User: The target is a DUF3299 domain-containing protein from Cytophagales.

Target sequence: MKKILGLVFVLCLFIGAESQAQQKISWEQLQDVKFKRRYNATYDAFFHYPVFGNKVKALEGKDVILTGYMIPLDVAAGMYALSAVPYSMCFFCGGAGPESVLGLIFKKPGRRYRTDEYISFRGTFRLNAADVENFNYILEEAVLVPS

Starting binder: MKKKFKKFRKYLKKKFKKKKKYPNKEEFNKLFDEFKKFLGEKELSDSSVFVILMYALWDILKQ

Computed backbone of the complex, before any changes:
């Protein structure tokens, strides 16, 4: 437990940073959610709130890679989404549910994106169960992953 | 916020009741601008307005 333990600790930190697992996740995994219609007093209206399953909960805080269709929602406001399906069939057009879309929060300003570019992003996966002003799935510190 | 959102949600219901059809991009952008104007300056961020509008449309039209 001697002085060698300190050296091993430094090496483990080095190795740990390099082996910090980037999990490739799929939209099928993100289907592990149910929705309950609940009253929101702030808006005096009902919203569909997510009830996340155990498989999705296990992803929260993980460094993940997700591939999907890019949808620039409001470029001036820095608002981008990744969708399981192309724009014409996506949540924003009523074709799929809220579990099929994920909000992107970029680590740094990105390039210009066209709608429906099929792209991979890496970032920290976050769940939003309660805030009706955000997506249910969020990728924080998001960076483009070259295909 | 309760009173404003309730009125706007009623407007959405009336506008889309018969069609049961989501707004296209141009129609959505118009709704977004109308909602922002109705809420007043600095009530909500643009991203919040967008997301709330999408959830409202989902609730109204997903039947």
């Amino acid at each position: 437990m001697k002085k060698i333990l300190g050296l091993v600790f430094v090496l483990c930190l080095f190795i740990g940073a390099e082996s910090q697992a980037q999990q490739k996740i799929s939209w099928e995994q993100l289907q592990d959610v149910k929705f309950k219609r609940r009253y929101n007093a702030t808006y005096d209206a009902f919203f569909h709130y997510p009830v996340f399953g155990n498989k999705v909960k296990a992803l929260e805080g993980k460094d993940v890679i997700l591939t999907g269709y890019m949808i620039p929602l409001d470029v001036a406001a820095g608002m981008y989404a990744l969708s399981a399906v192309p724009y014409s069939m996506c949540f924003f057009c009523g074709g799929a549910g809220p579990e099929s879309v994920l909000g992107l929060i970029f680590k740094k300003p990105g390039r210009r994106y066209r709608t429906d570019e099929y792209i991979s992003f890496r970032g920290t996966f976050r769940l939003n169960a309660a805030d009706v002003e955000n997506f249910n799935y969020i990728l924080e510190e998001a960076v483009l992953v070259p295909s | 916020m309760k009173k404003k959102f309730k009125k706007f949600r009623k407007y959405l219901k009336k506008k889309f009741k018969k069609k049961k059809k989501y707004p296209n991009k141009e129609e959505f952008n118009k709704l977004f601008d109308e909602f922002k104007k109705f809420l007043g300056e600095k009530e909500l961020s643009d991203s919040s307005v967008f997301v709330i509008l999408m959830y409202a449309l989902w609730d109204i039209l997903k039947q």

All structures and binding effects here come from computation, not measurement.

In the binder's second helix, K25 grazes target Y87 and N29 has no steady contact. Would K25→I/N29→E disrupt binding?

Expert: No, predicted binding improves greatly, and this becomes the parent sequence. I25 packs against the target's Y87 and S88, while E29 hydrogen-bonds to that same tyrosine. Both may help anchor the helix, but their effects can't be separated.

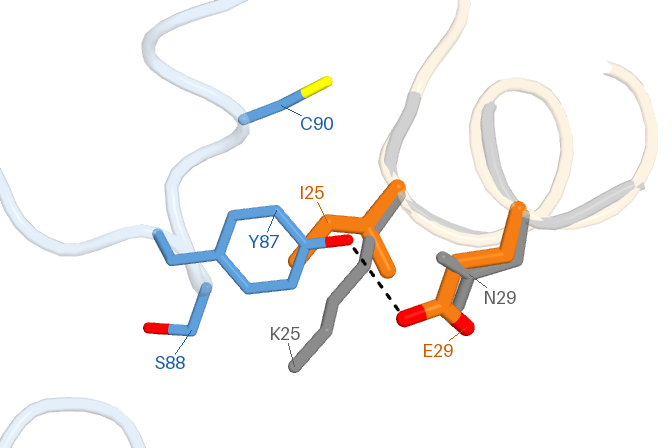
K25→I/N29→E by target Y87, S88 and C90, with the old binder overlaid on the new pose: old side chains gray, new ones orange, target residues blue. The close-ups each come from a single predicted structure, whose polar contacts are dashed; the text goes by what most predictions agree on, which may be fewer bonds.

User: Binder D46, in the third helix, lies against the like-charged target D74. Does D46→I make the binder stick better?

Expert: No, predicted binding worsens, so the parent sequence stays. I46 still touches target D74. The repulsion is gone, but a greasy side chain may be a poor neighbor for a carboxylate.

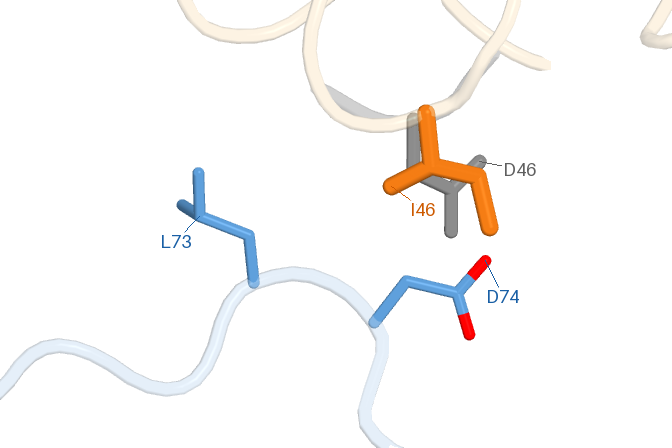
D46→I beside target L73 and D74.

User: Further along that helix, W58 rests on the target's F35, H48, G97 and P98. Would W58→Y be preferred over the parent sequence?

Expert: Yes, it is predicted to bind better and is carried forward. Y58 keeps the target's H48, G97 and P98 but gives up F35. The smaller ring may fit this spot more comfortably, though the contacts alone don't explain the gain.

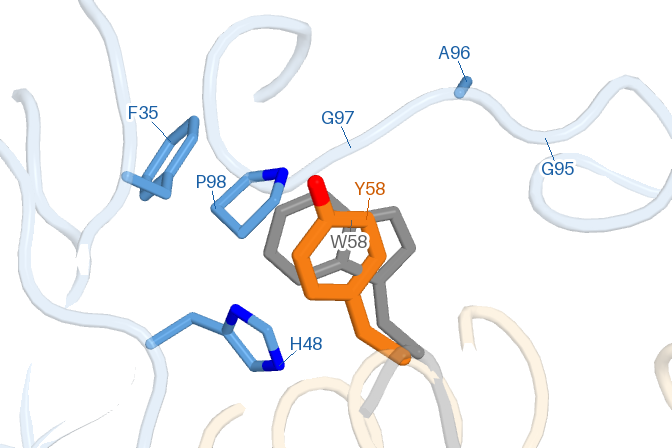
W58→Y among target F35, H48, G97 and P98.

User: Binder I25 now packs on the target's Y87, S88 and C90, while binder D33 has no steady partner. Good or bad for binding: I25→Q/D33→L?

Expert: Very bad, by prediction, and the pair is dropped. The variant has no reliable binding pose, so its contacts can't be read and neither swap can be singled out.

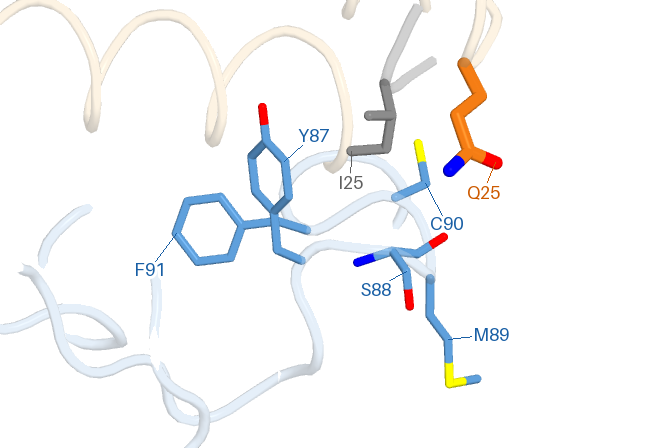
I25→Q near target Y87, S88 and C90, with the variant overlaid on the earlier pose.

User: Thinking about F5→Y/D46→N/Y55→Q/Q63→E. Worth it? In the first helix, F5 packs on target Y43, A45 and F47. D46 adjoins target D74, and the terminal Q63 is free. Y55 touches target F47, P98 and V132 and hydrogen-bonds to N134 and N136.

Expert: Not for binding; little change is expected, and the parent sequence stands. Y5 keeps the same partners, N46 hydrogen-bonds to the backbone of target L73, and E63 forms a salt bridge with target R37. Q55 retains only target F47. Gains and losses may cancel, or the hydrogen bonds of binder Y55 may matter little.

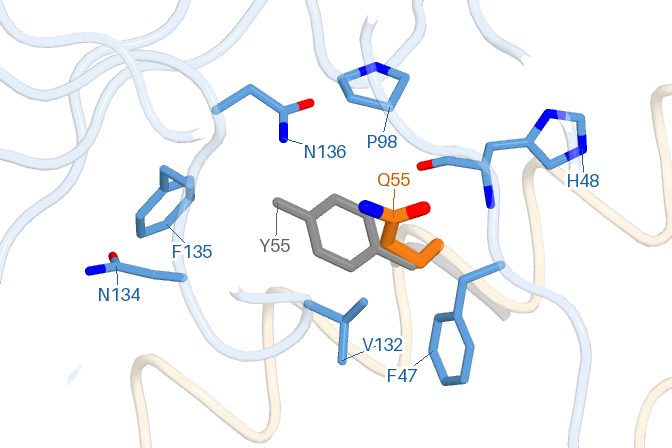
Y55→Q near target F47, P98, V132, N134 and N136.

User: Would K2→T/F5→L/F28→K/Q63→E disrupt binding? K2 touches target T42 and Y43, F5 covers target Y43, A45 and F47, F28 meets target F92 from the second helix, and Q63 is free.

Expert: Yes, predicted binding falls sharply, so none is kept. T2 and E63 only brush the target, L5 loses target F47, and K28 trades ring packing for a hydrogen bond to the backbone of target F92. Losing two aromatic rings is a plausible cause, though four swaps cloud the picture.

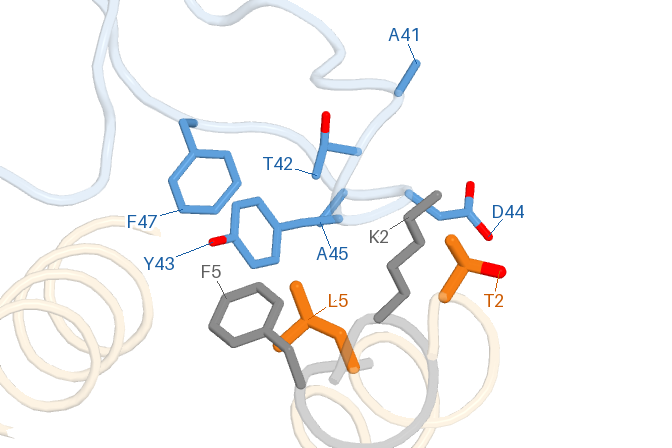
K2→T/F5→L along target A41 to A45 and F47.

User: Binder K6 forms a salt bridge with target D44, I25 and E29 hold the target's Y87 loop, and K62 touches target H48. Does K6→T/I25→A/E29→P/K62→F give a tighter binder?

Expert: No, predicted binding is much weaker, and the parent sequence remains. T6 hydrogen-bonds to target D44 and F62 reaches target G94, but A25 and P29 have no steady contacts. The second helix probably loses its hold, and proline may also distort it.

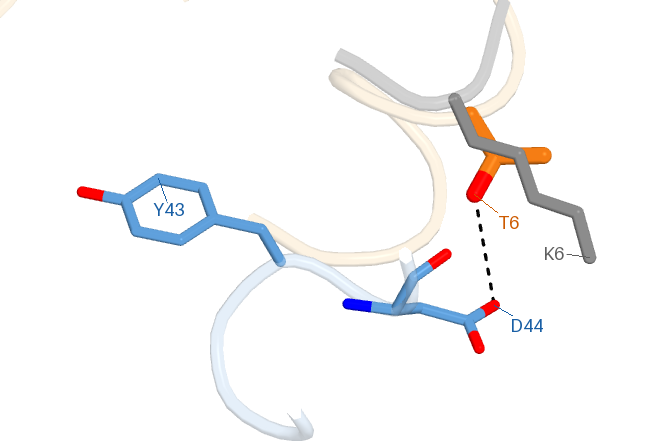
K6→T beside target Y43 and D44.

User: Would F5→A/K6→M be preferred for engaging the target? These are the binder's ring on target Y43, A45 and F47 and its salt bridge to target D44.

Expert: No, the parent sequence is predicted to bind far better. No dependable pose emerges. Removing the ring and the charge together likely strips the first helix of its main attachments.

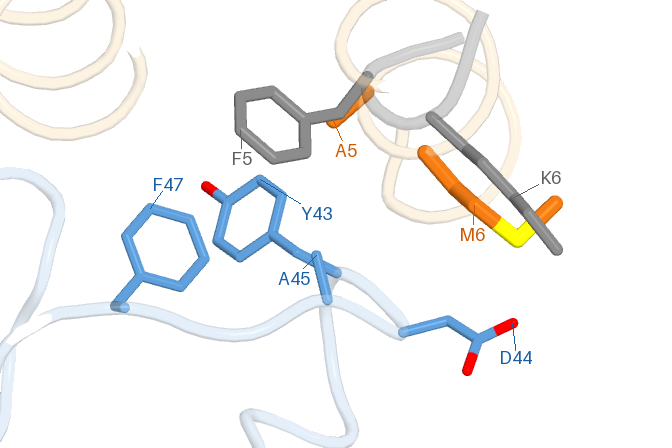
F5→A/K6→M by target Y43, D44, A45 and F47.

User: Binder F50, in the third helix, sits against the target's L73, Y87 and F135. Good or bad for binding: F50→H?

Expert: Bad, with a large predicted loss, so F50 stays. H50 still meets target L73 and Y87 but loses F135. As a lone swap this is informative: a smaller, more polar ring seems poorly suited to this hydrophobic patch.

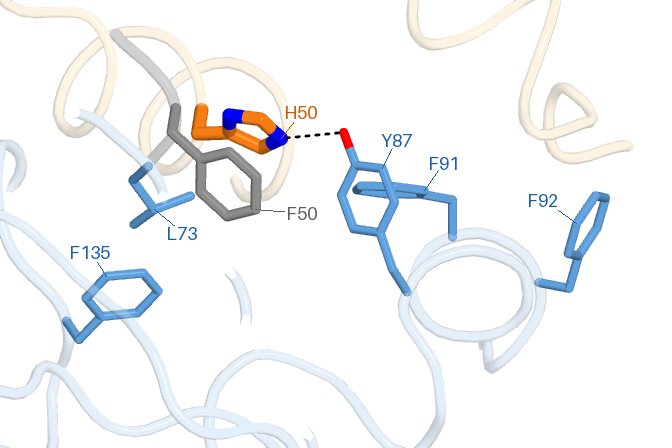
F50→H among target L73, Y87 and F135.

User: Thinking about L44→F, where the binder's loop leucine leans on target E133. Worth it?

Expert: Probably not; binding is predicted to fall, and L44 is retained. F44 makes no lasting target contact. The bulkier, flat ring may be unable to settle where leucine does.

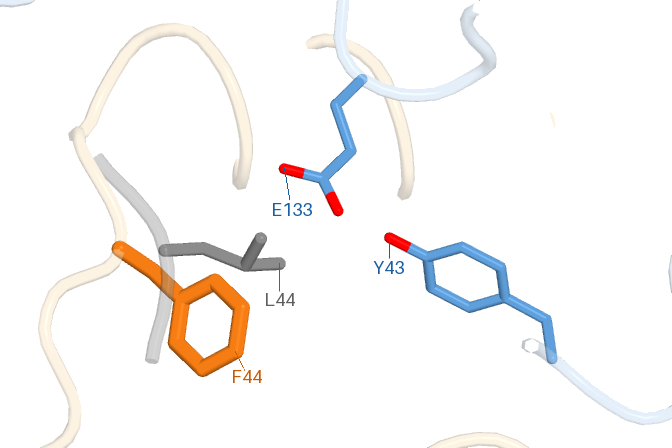
L44→F near target Y43 and E133.

User: Would F5→Y/F50→M disrupt binding? F5 lies on target Y43, A45 and F47, and F50 on target L73, Y87 and F135.

Expert: Yes, severely in the prediction, and the variant is set aside. Y5 preserves its contacts, whereas M50 touches target L73 and F92 and loses Y87 and F135. Position 50 is the likelier culprit, suggesting that hydrophobicity without the ring is not enough.

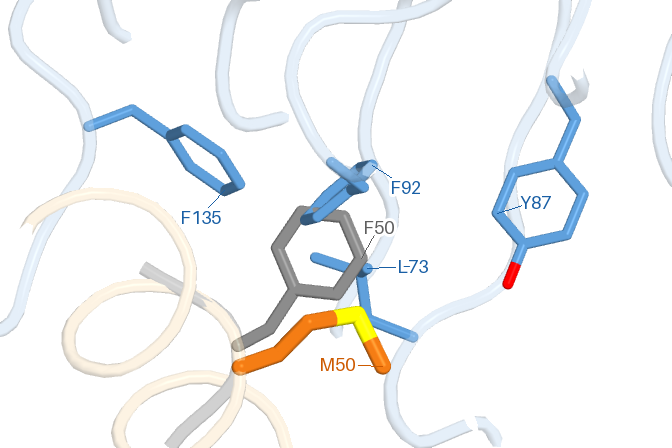
F50→M among target L73, Y87, F92 and F135.

User: Binder F28 packs against target F92. Does F28→L help the binder stick?

Expert: No, predicted binding drops, so F28 stays. L28 touches target Y87 instead, and binder E29 loses its hydrogen bond to that tyrosine. Leucine may fill the space among these target rings less well than phenylalanine.

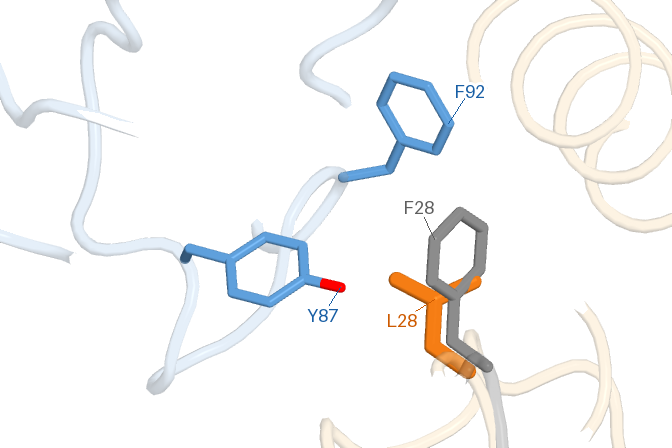
F28→L near target Y87 and F92.

User: Would R9→K/L44→Q/V51→P/D59→A beat the parent sequence? R9 is near the like-charged target R37, L44 touches target E133, and V51 packs on target E133, N134 and F135. D59 has a salt bridge to target R37 and a hydrogen bond to target H48.

Expert: No, the parent sequence is expected to bind far better. The variant finds no trustworthy pose. Proline could disrupt the third helix, and alanine cannot make the polar links of binder D59, but the blame can't be apportioned.

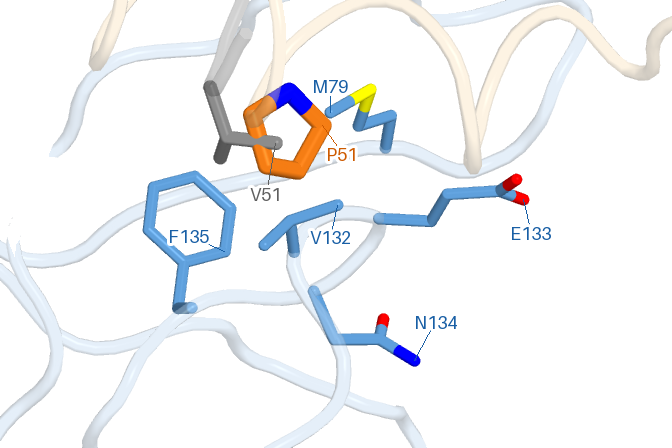
V51→P by target E133, N134 and F135.

User: Good or bad for binding: F28→Y/F50→L/I52→E/M54→L? F28 meets target F92, and F50 target L73, Y87 and F135. I52 packs on target Y43, F47, V132 and E133, and M54 on target F91, F92, V101 and F135.

Expert: Very bad, as modelled, and all four are discarded. There is no credible pose to inspect. Losing the ring at 50 and putting a charge into the largely nonpolar surroundings of 52 are both plausible causes.

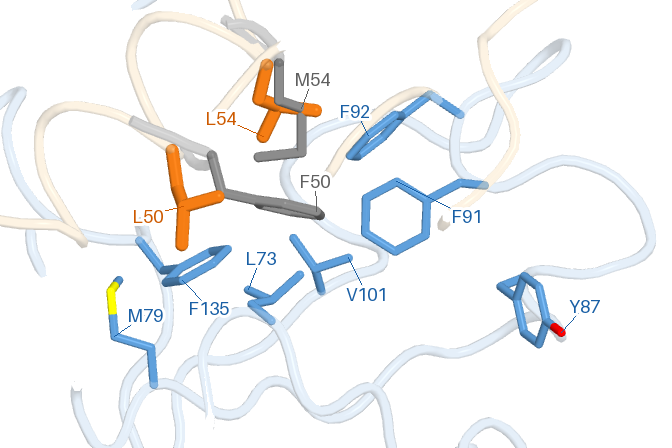
F50→L/M54→L among target L73, Y87, F91, F92, V101 and F135.

User: Thinking about F5→Y/I25→Q/Y55→M/K62→N. Worth it? F5 covers target Y43, A45 and F47, I25 touches target Y87, S88 and C90, and K62 touches target H48. Y55 packs on target F47, P98 and V132, with hydrogen bonds to N134 and N136.

Expert: Probably, yes. A gain is predicted, making this the new parent sequence. Y5 keeps its partners, Q25 holds target Y87 and S88, M55 packs on target H48 and P98, and N62 has no steady contact. Binder Y58 also picks up target F92.

Flexible methionine may let the helix settle differently, but no swap earns the credit alone. Since Q25 is tolerated here, the earlier I25→Q/D33→L loss may stem from D33→L or from that combination.

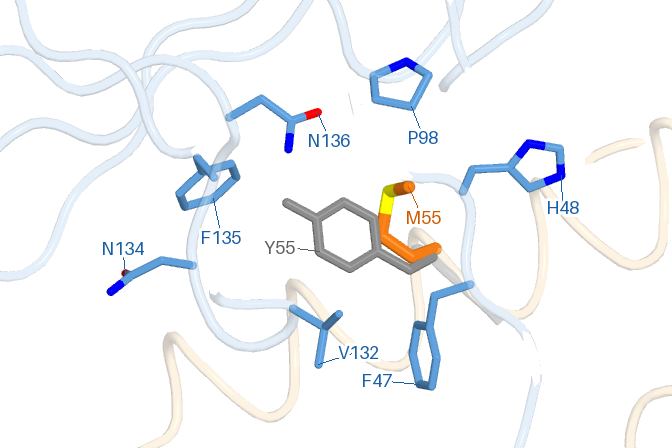
Y55→M near target F47, H48, P98, N134 and N136.

User: Binder F50 now contacts target I71, L73, Y87, F91 and F135, and I52 target Y43, F47, V132 and E133. Would F50→E/I52→L disrupt binding?

Expert: Yes, the predicted loss is large, so neither is adopted. L52 keeps the same neighbors, but E50 holds only target L73. A carboxylate in this hydrophobic pocket is the likely problem.

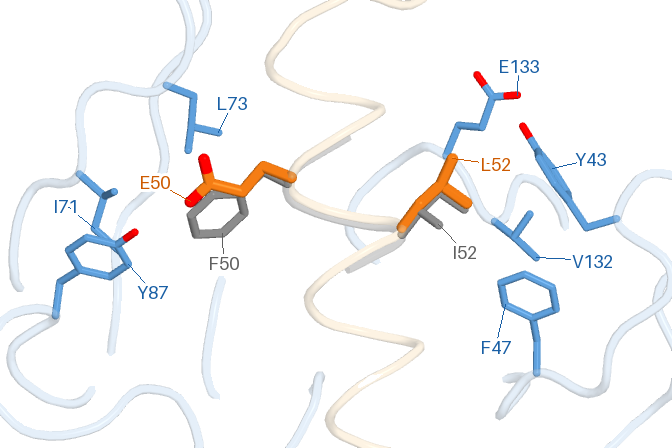
F50→E/I52→L among target Y43, F47, I71, L73, Y87 and V132.

User: Does E29→I/S45→I/S47→V/M54→Y improve the grip? E29 now just grazes target Y87, S45 is free in a loop, S47 touches target M79, and M54 packs on target F91, F92 and F135.

Expert: No, predicted binding is far worse, and the parent sequence holds. No convincing pose is found. A rigid tyrosine at 54 could crowd the target's rings, though the other swaps may contribute.

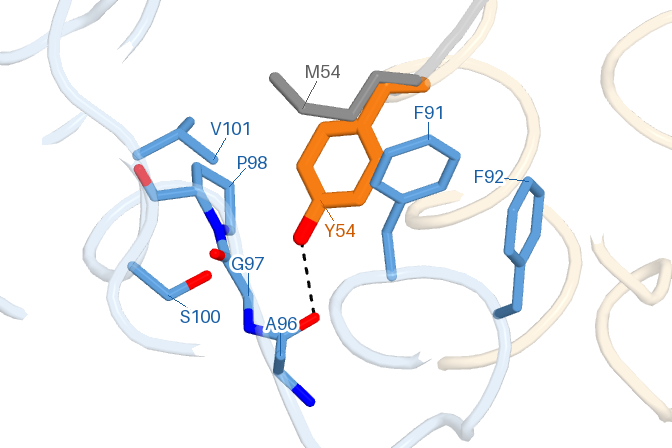
M54→Y near target F91, F92 and V101.

User: Binder D46 still sits against the like-charged target D74. Would D46→N on its own be preferred?

Expert: No, the parent sequence is predicted to bind better. N46 touches target D74 and hydrogen-bonds to the backbone of target L73, while binder Y58 loses target F92. The contacts don't clearly explain the decline, but both single swaps that remove this charge fare worse.

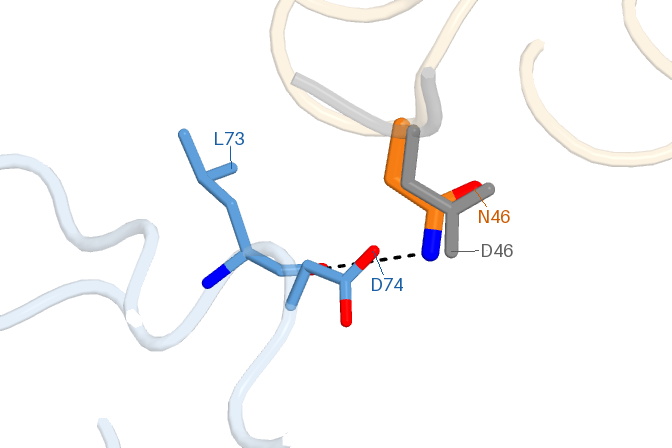
D46→N beside target L73 and D74.

User: Which design is best overall, and what does this target want?

Expert: The best carries F5→Y/K25→Q/N29→E/W58→Y/Y55→M/K62→N and is predicted to bind far better than the start.

Final binder: MKKKYKKFRKYLKKKFKKKKKYPNQEEFEKLFDEFKKFLGEKELSDSSVFVILMMALYDILNQ

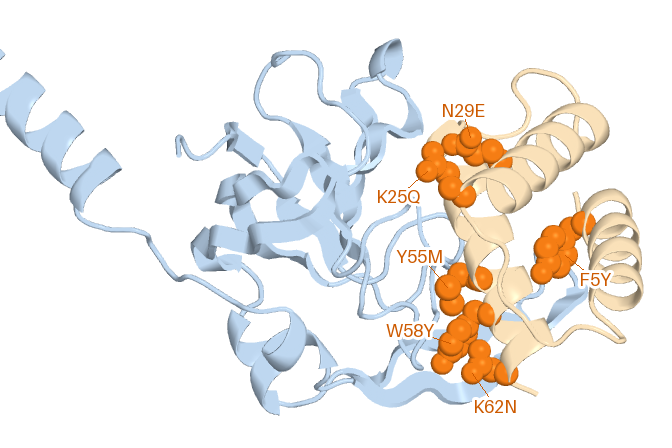
The final complex, with the target pale blue, the binder pale orange and side chains that differ from the start as orange spheres.

The predictions favor a hydrophobic third helix built around binder F50, which fills the pocket of target I71, L73, Y87, F91 and F135. Binder V51, I52 and M54 extend that packing. Tyrosine is favored over tryptophan at 58, and methionine suits 55, both beside target H48 and P98. Binder D59 adds polar links to target R37 and H48.

On the flanks, the favored designs have an aromatic ring at 5 against target Y43, A45 and F47, and lysine at 6 for target D44. They meet target Y87 with isoleucine or glutamine at 25, phenylalanine at 28 and glutamate at 29. Support for several of these comes only from combined swaps.

The predictions argue against replacing binder F50, shrinking F28, enlarging L44 to phenylalanine or neutralizing D46, and more tentatively against prolines in the helices or charges on the hydrophobic face.